# A nanobody against polyhydroxyalkanoic acid synthase

The chemical problem at this site was how to cover a greasy patch of leucine, phenylalanine and methionine while accommodating the charged side chains and loop backbone around it. Burying hydrocarbon is generally favorable, but polar groups stripped of water need new partners. The target was polyhydroxyalkanoic acid synthase from Pseudomonadota, possibly a single domain of it, and the binder was a nanobody. All structures and binding effects described here were inferred by computation, not observed.

Target sequence: MSRIEILHPHARRPEDVRRLVADIAAKLQERYGVASTADGDDAIRLSGTGIQGRIRMQPGQVQVVAELGLLFSAMKDLVEDEIRRVLREKLG

Starting nanobody: QVQLVESGGGLVQPGRSLRLSCAASGYTIGHSPAAWYRQAPGKQRELVASIVGGDLTGYADSVKGRFTISRDNGKNTVYLQMNSLKPEDTAVYYCNVDDGEYWGQGTQVTVSS

Structure prediction before any mutation:
Amino acid sequence: MSRIEILHPHARRPEDVRRLVADIAAKLQERYGVASTADGDDAIRLSGTGIQGRIRMQPGQVQVVAELGLLFSAMKDLVEDEIRRVLREKLG
Amino acid sequence: QVQLVESGGGLVQPGRSLRLSCAASGYTIGHSPAAWYRQAPGKQRELVASIVGGDLTGYADSVKGRFTISRDNGKNTVYLQMNSLKPEDTAVYYCNVDDGEYWGQGTQVTVSS
């Protein structure tokens, strides 16, 4: 079992960040087969077999945490690199 | 009740190909993690190939470039295409789905002259 944690700073306006994070969640849902649900006003939970994650909106940054089961952990570096790429694509 | 049935094993000469199938019933594979493992006599079971999410695949170094894992959700089946088989590939091959939860009983692959 392994864990990914990414803190991604950005210069986006607060009103834009919510939409961009929703876009990020949708892309990850398509890629990894996770379901997304709101987690309060400032986060989205992502849940799938073998992967549990959360995207939290914080002042000036976004935090992504993913807990990986056995098979996802075997590909941890690829998963982390892909998440970082999506964050950079959407948030800068 | 979840059942996984592996098929496609057998005795083949070096250099030939086999395709293993793992058909699931009582469980929809979908995007759930799936893998093929193998165990040769006197050795520990080892991960050979895995598929997670939509299309993310990984392979052991010893099979990279020769083996391909895939799945067909319409048939609820995971495959392992094994090309350029070598005697060292001789083992019982096991299908695993749901991130380690369900295992098949195995199919024997023997590569010998």

Numbering is sequential along each chain and follows no antibody scheme. Substitutions were always in the binder, and each design was built on and compared with the baseline, the best design up to that point.

## The CDR loops around the hydrophobic patch

The first design combined L56V and D99Y. Binder Leu56, in CDR2, had rested against target Met75 and Leu78, while Asp99, in CDR3, hydrogen-bonded to the backbone of target Leu70 and Leu71. With both applied, predicted binding was greatly reduced, and no reliable binding orientation emerged. Those target residues begin a helix, where exposed amides typically welcome a carboxylate. Tyrosine probably could not fill that role, although the shorter valine may also have contributed.

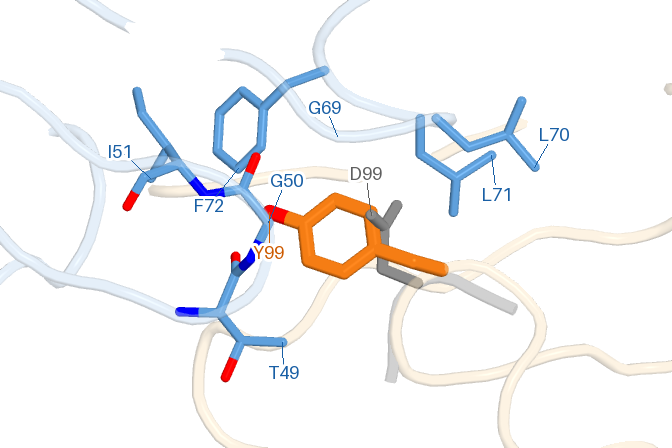
D99Y, laid onto the earlier pose near target Gly69, Leu70 and Leu71, with the old side chain gray, the new one orange and target residues blue. Here and below, any dashes link polar atoms that lie close in one sampled model; the discussion ignores those that don't recur across predictions.

Next came V52I with L56E. Binder Val52, in CDR2, sat against target Leu71, Phe72 and Met75, and Leu56 against target Met75 and Leu78. The modeled complex suggested that the pair loosened binding. Ile52 kept the same partners, whereas Glu56 turned to form a salt bridge with target Arg31 and a hydrogen bond to Tyr32. These solvent-exposed bonds may not have repaid the lost hydrophobic contact, or isoleucine may have been too bulky.

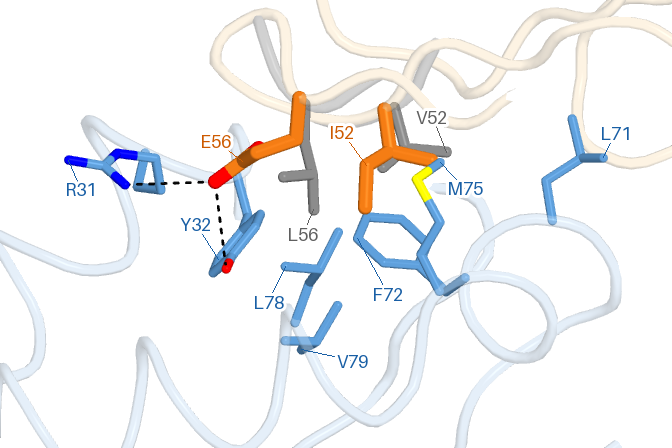
V52I and L56E with target Arg31, Tyr32, Leu71, Phe72, Met75 and Leu78.

H31F and G54V altered the edge of the site, where binder His31 in CDR1 lay on target Gly33 and Gly54 in CDR2 made a backbone-to-backbone hydrogen bond with target Arg31. In this variant, the predicted association was stronger, and it became the baseline. Phe31 stayed on target Gly33, while Val54 preserved the hydrogen bond and also leaned against Arg31. Extra nonpolar surface at the rim plausibly helped, though neither substitution could be credited alone.

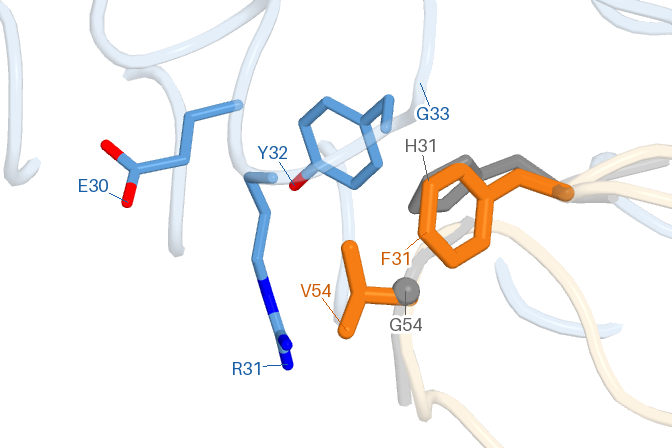
H31F and G54V beside target Arg31, Tyr32 and Gly33.

F31Y and V52L then changed the ring on target Gly33 and the valine against target Leu71, Phe72 and Met75. The computed verdict was a probable impairment. Tyr31 shifted to target Tyr32, Leu52 retained the valine's partners, and binder Ser32 lost its contact with target Thr49. A longer side chain at 52 or the added hydroxyl may have nudged CDR1 out of place.

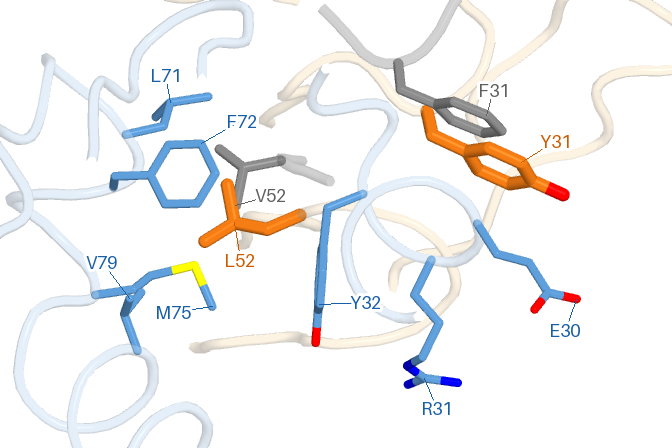
V52L and F31Y with target Tyr32, Leu71, Phe72 and Met75.

## Around target Leu71 and the adjoining loops

N96T replaced a CDR3 asparagine that only grazed target Leu71. It left predicted binding essentially where it was, and was not kept. Thr96 made no consistent contact. Binder Tyr37 took up contact with target Leu71 as Leu47 gave it up, and Phe31 left target Gly33, changes that may roughly have canceled.

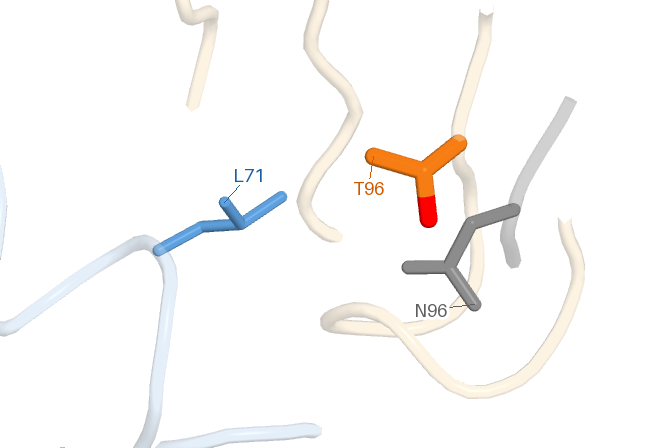
N96T near target Leu71.

A34S and E101K involved a CDR1 alanine that brushed target Leu71 and a CDR3 glutamate with no lasting target contact. Predicted affinity improved, and both were carried forward. Ser34 still only brushed Leu71 and Lys101 found no steady partner, so the contacts did not explain the gain. Loop conformation or overall charge could have been involved.

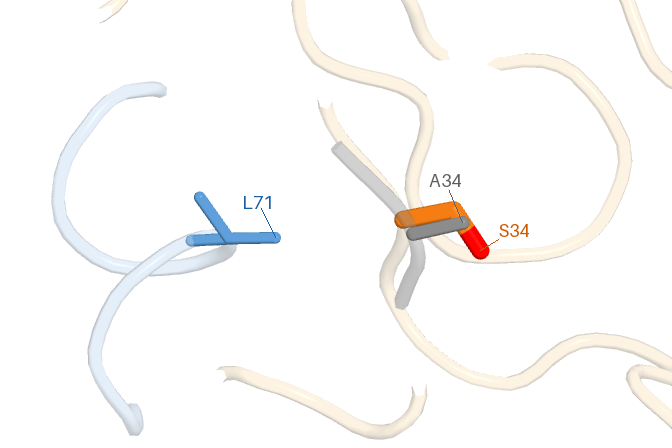
A34S near target Leu71.

G58A was paired with D99S. Binder Gly58, in CDR2, had minimal contact with target Met75, and Asp99 held the backbone of target Leu70 and Leu71. With these substitutions, binding was expected to be much weaker. Ala58 settled against Met75, but Ser99 merely skimmed target Thr49, Gly50 and Leu71. The missing backbone hydrogen bonds were the likely cost, since serine is shorter and uncharged.

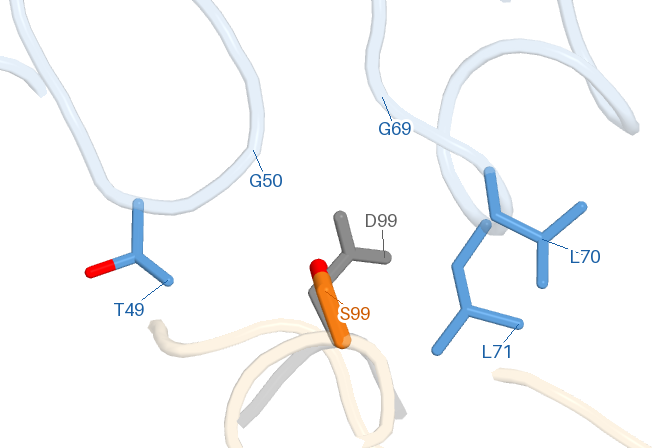
D99S with target Thr49, Gly50, Leu70 and Leu71.

S32G and D99E removed the CDR1 side chain lying on target Thr49 and lengthened the acid bound to the target Leu70 and Leu71 backbone. The model suggested looser binding. Gly32 lost steady contact, while Glu99 kept the hydrogen bonds and lay against target Gly50, Gly69 and Leu71. The retained carboxylate may explain why the decline was smaller than in the designs with tyrosine or serine there. The remaining loss could reflect glutamate's extra length or glycine's flexibility.

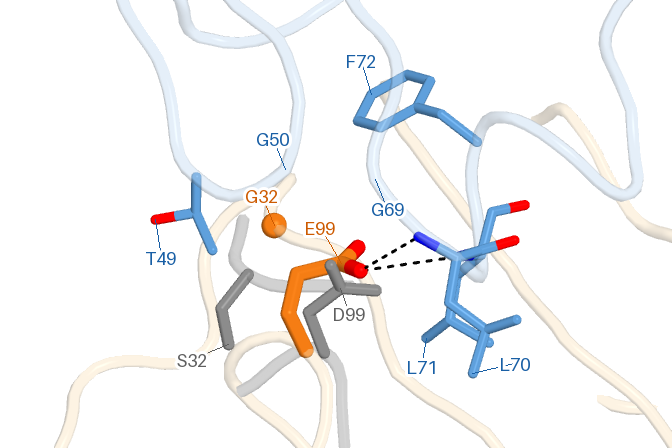
D99E and S32G with target Thr49, Gly50, Gly69, Leu70 and Leu71.

D55Q with D99S neutralized two binder acids: Asp55 in CDR2, salt-bridged to target Arg31, and Asp99 at the target helix backbone. In this variant, the predicted interaction was far weaker, and the nanobody could not be placed with confidence. Giving up polar anchors on both sides of the patch probably left too little to orient it, though the share due to Asp55 was unknown.

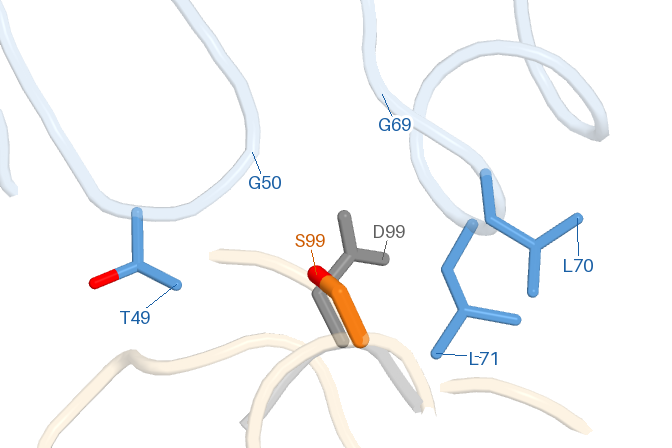
D99S, laid onto the earlier pose near target Gly69, Leu70 and Leu71.

D98E and D99G changed neighboring CDR3 aspartates, the first just touching target Thr49 and the second bonded to target Leu70 and Leu71. The prediction was a severe impairment. Glu98 made fuller contact with Thr49, but Gly99 formed no hydrogen bonds, and binder Ser32 and Leu47 let go of target Thr49 and Leu71, respectively. An acid next door apparently could not stand in for one at 99.

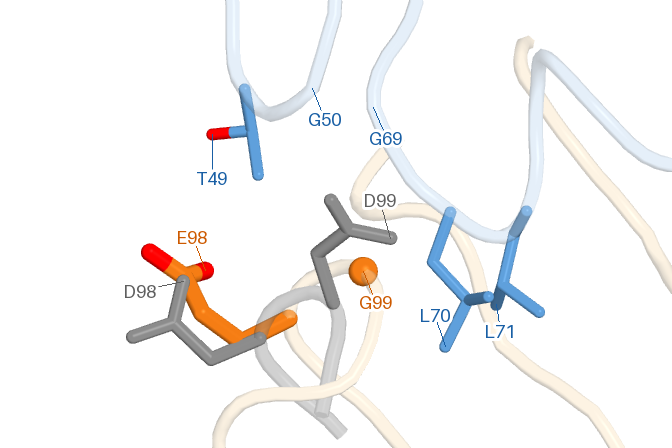
D99G and D98E with target Thr49, Leu70 and Leu71.

G58W and D99V put hydrophobic side chains in place of the glycine near target Met75 and the aspartate at the target Leu70 and Leu71 backbone. Together they pushed predicted binding sharply downward, leaving no trustworthy model of the complex. Valine's side chain cannot accept hydrogen bonds, and tryptophan may also have crowded the interface.

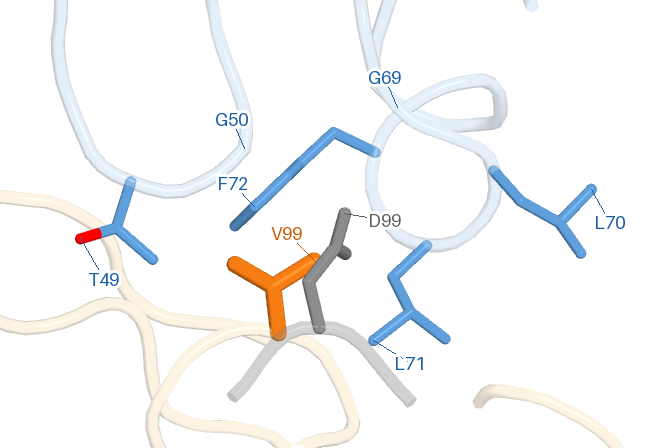
D99V near target Gly69, Leu70, Leu71 and Phe72.

## CDR2 and the target helices

I51L and L56I swapped isomers at binder Ile51, which grazed target Met75, and Leu56, which lay on target Met75 and Leu78. Predicted affinity was about unaltered, and the baseline stayed. Leu51 remained marginal, while Ile56 kept target Leu78 and traded Met75 for Arg31 and Tyr32. Position 56 seemed able to accommodate a differently branched hydrophobe of equal size.

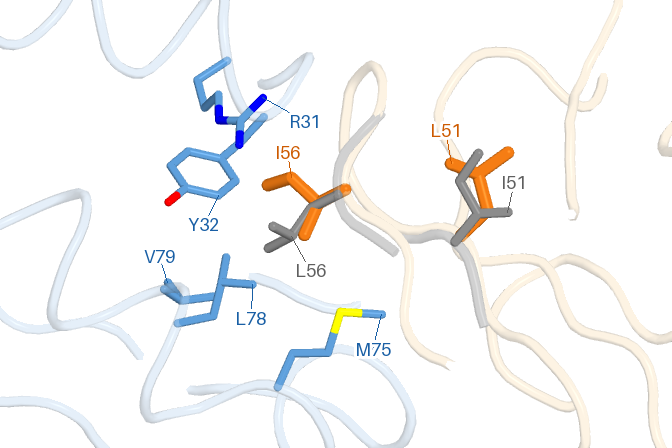
L56I and I51L with target Arg31, Tyr32, Met75 and Leu78.

S50I and G53L enlarged two small CDR2 residues. Ser50 had lightly touched target Leu71 and Met75, and Gly53 had done the same with target Arg31, Tyr32 and Phe72. With both applied, modeled binding was greatly reduced. Ile50 now met Met75 and Leu53 met Tyr32 and Phe72. Binder Phe31 and Val54 also reached target Tyr32, while Leu47 lost target Leu71. The added contacts may have come at the price of crowding or a strained loop.

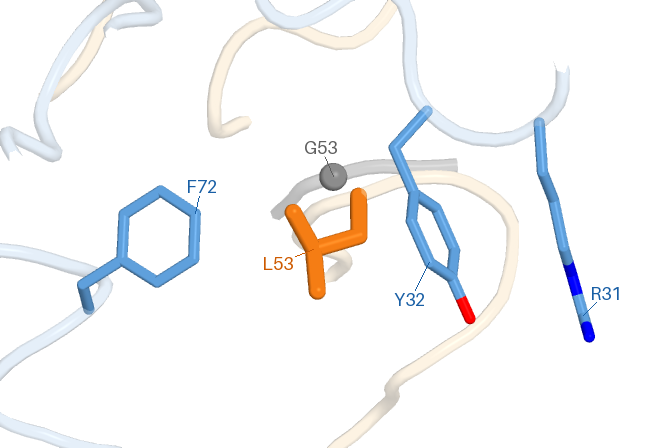
G53L with target Arg31, Tyr32 and Phe72.

G53L was next combined with S34T, changing the same glycine and the binder serine that brushed target Leu71. The modeled complex indicated much looser binding. Thr34 stayed peripheral and Leu53 again pressed on target Tyr32 and Phe72, but binder Val54 lost its backbone hydrogen bond to target Arg31, and Ser32 lost target Thr49. As the substitution common to both steep declines, G53L was the likelier cause, perhaps because this turn needed glycine's small size or backbone freedom.

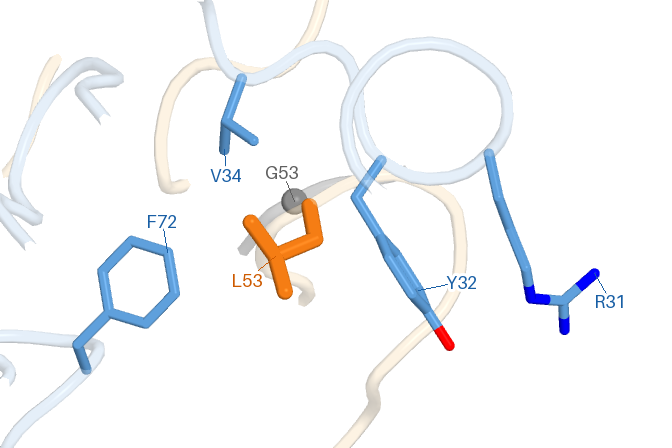
G53L with target Arg31, Tyr32, Val34 and Phe72.

V52L and G58N changed the valine against target Leu71, Phe72 and Met75 and the glycine at the fringe of Met75. In this variant, the computed interaction was weaker. Leu52 kept those neighbors and Asn58 came to rest on Met75. Leucine may have fitted less snugly than valine, and a polar amide against methionine probably offered little in return.

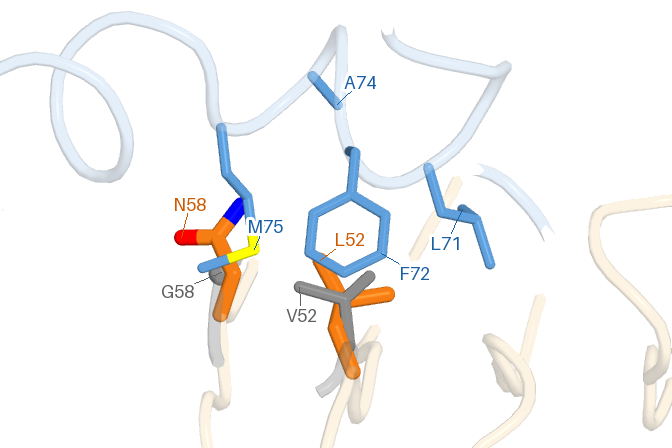
V52L and G58N with target Leu71, Phe72 and Met75.

## CDR1 and the hydrophobic center

G30E replaced a CDR1 glycine that had no steady target contact. The model called it a probable improvement, and it joined the baseline. Glu30 found no steady partner either, but binder Phe31 gained target Tyr32 and Asp99 drew against target Gly50 and Gly69, while Ser32 and Leu47 lost target Thr49 and Leu71, respectively. The gain belonged to this lone substitution but seemed indirect, perhaps arising from a reshaped loop or the added charge.

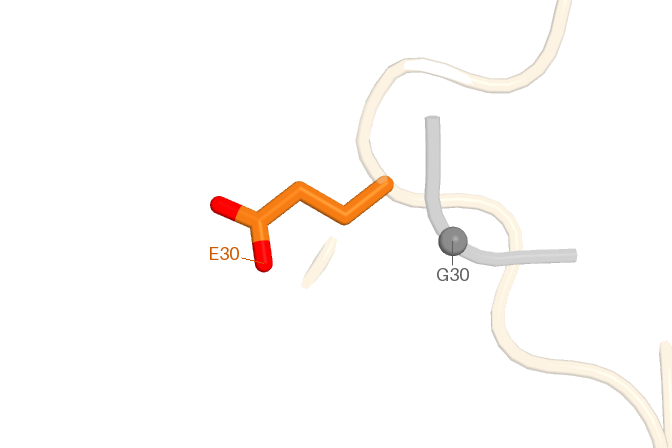
G30E, with no target residue close enough to be drawn.

E30R and V52L reversed the charge of that noncontacting glutamate and lengthened the valine against target Leu71, Phe72 and Met75. The pair pushed predicted binding downward. Arg30 stayed clear of the target, Leu52 kept the usual partners, and binder Asp99 lost target Gly69. Every design containing V52L had declined, which cast suspicion on the leucine and left the effect of the charge reversal unresolved.

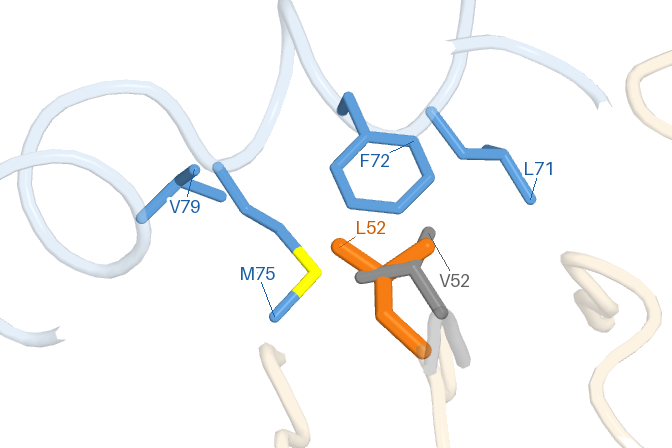
V52L with target Leu71, Phe72, Met75 and Val79.

Y27Q and V52W replaced a CDR1 tyrosine that grazed target Thr49 and the same central valine. Predicted affinity was badly compromised. Gln27 made no lasting contact, and Trp52 reached target Tyr32, Val34 and Ile51, keeping Phe72 but abandoning Leu71 and Met75. Binder Pro33 also lost target Leu71, although Leu47, Ser50 and Asp98 gained contacts with target Leu71, Met75 and Thr49, respectively. The indole probably forced the interface into a poorer arrangement.

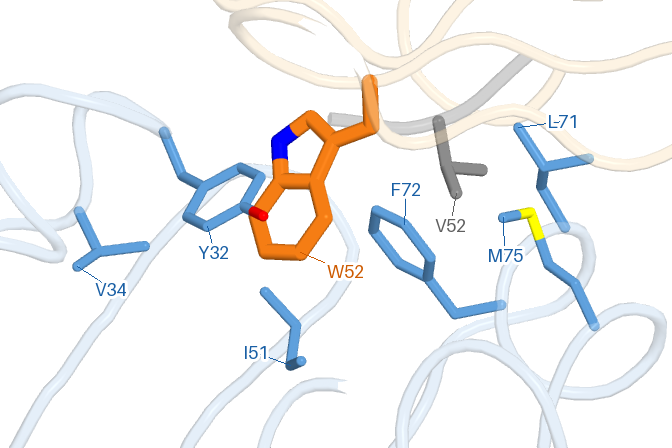
V52W with target Tyr32, Val34, Ile51, Leu71, Phe72 and Met75.

## What the target wants

The best design overall carried G30E, H31F, A34S, G54V and E101K. It was predicted to bind far better than the starting nanobody, with a confidently modeled interface.

Final nanobody: QVQLVESGGGLVQPGRSLRLSCAASGYTIEFSPSAWYRQAPGKQRELVASIVGVDLTGYADSVKGRFTISRDNGKNTVYLQMNSLKPEDTAVYYCNVDDGKYWGQGTQVTVSS

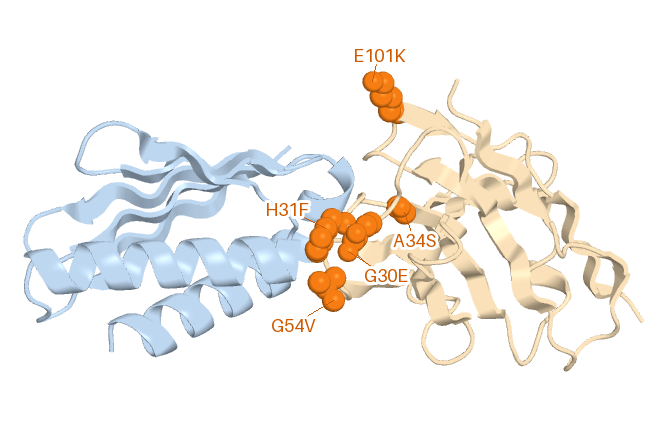
The whole final complex, with the target pale blue, the binder pale orange and side chains that differ from the start as orange spheres.

The predictions favored compact nonpolar side chains over target Leu71, Phe72 and Met75, supplied by binder Pro33, Ala35 and Val52. Beside them, position 56 suited leucine or isoleucine, with Leu56 finally resting on target Met75 and Val79. The clearest polar preference was for binder Asp99, hydrogen-bonded to the backbone of target Leu70 and Leu71. At the rim, the favored arrangement placed binder Phe31 over target Tyr32 and Gly33, and Val54 against target Arg31 with its backbone hydrogen bond intact. Binder Glu30 and the Ser34 and Lys101 pair were favored despite little direct contact.

The predictions argued against removing the carboxylate at binder position 99, enlarging Val52 or putting leucine in place of Gly53, and gave no support to replacing Gly58. Each of these was tried only alongside another substitution, so the case rested on recurring patterns. Added contacts often accompanied weaker predicted binding, and the designs that advanced left the hydrophobic center and its polar anchors in place.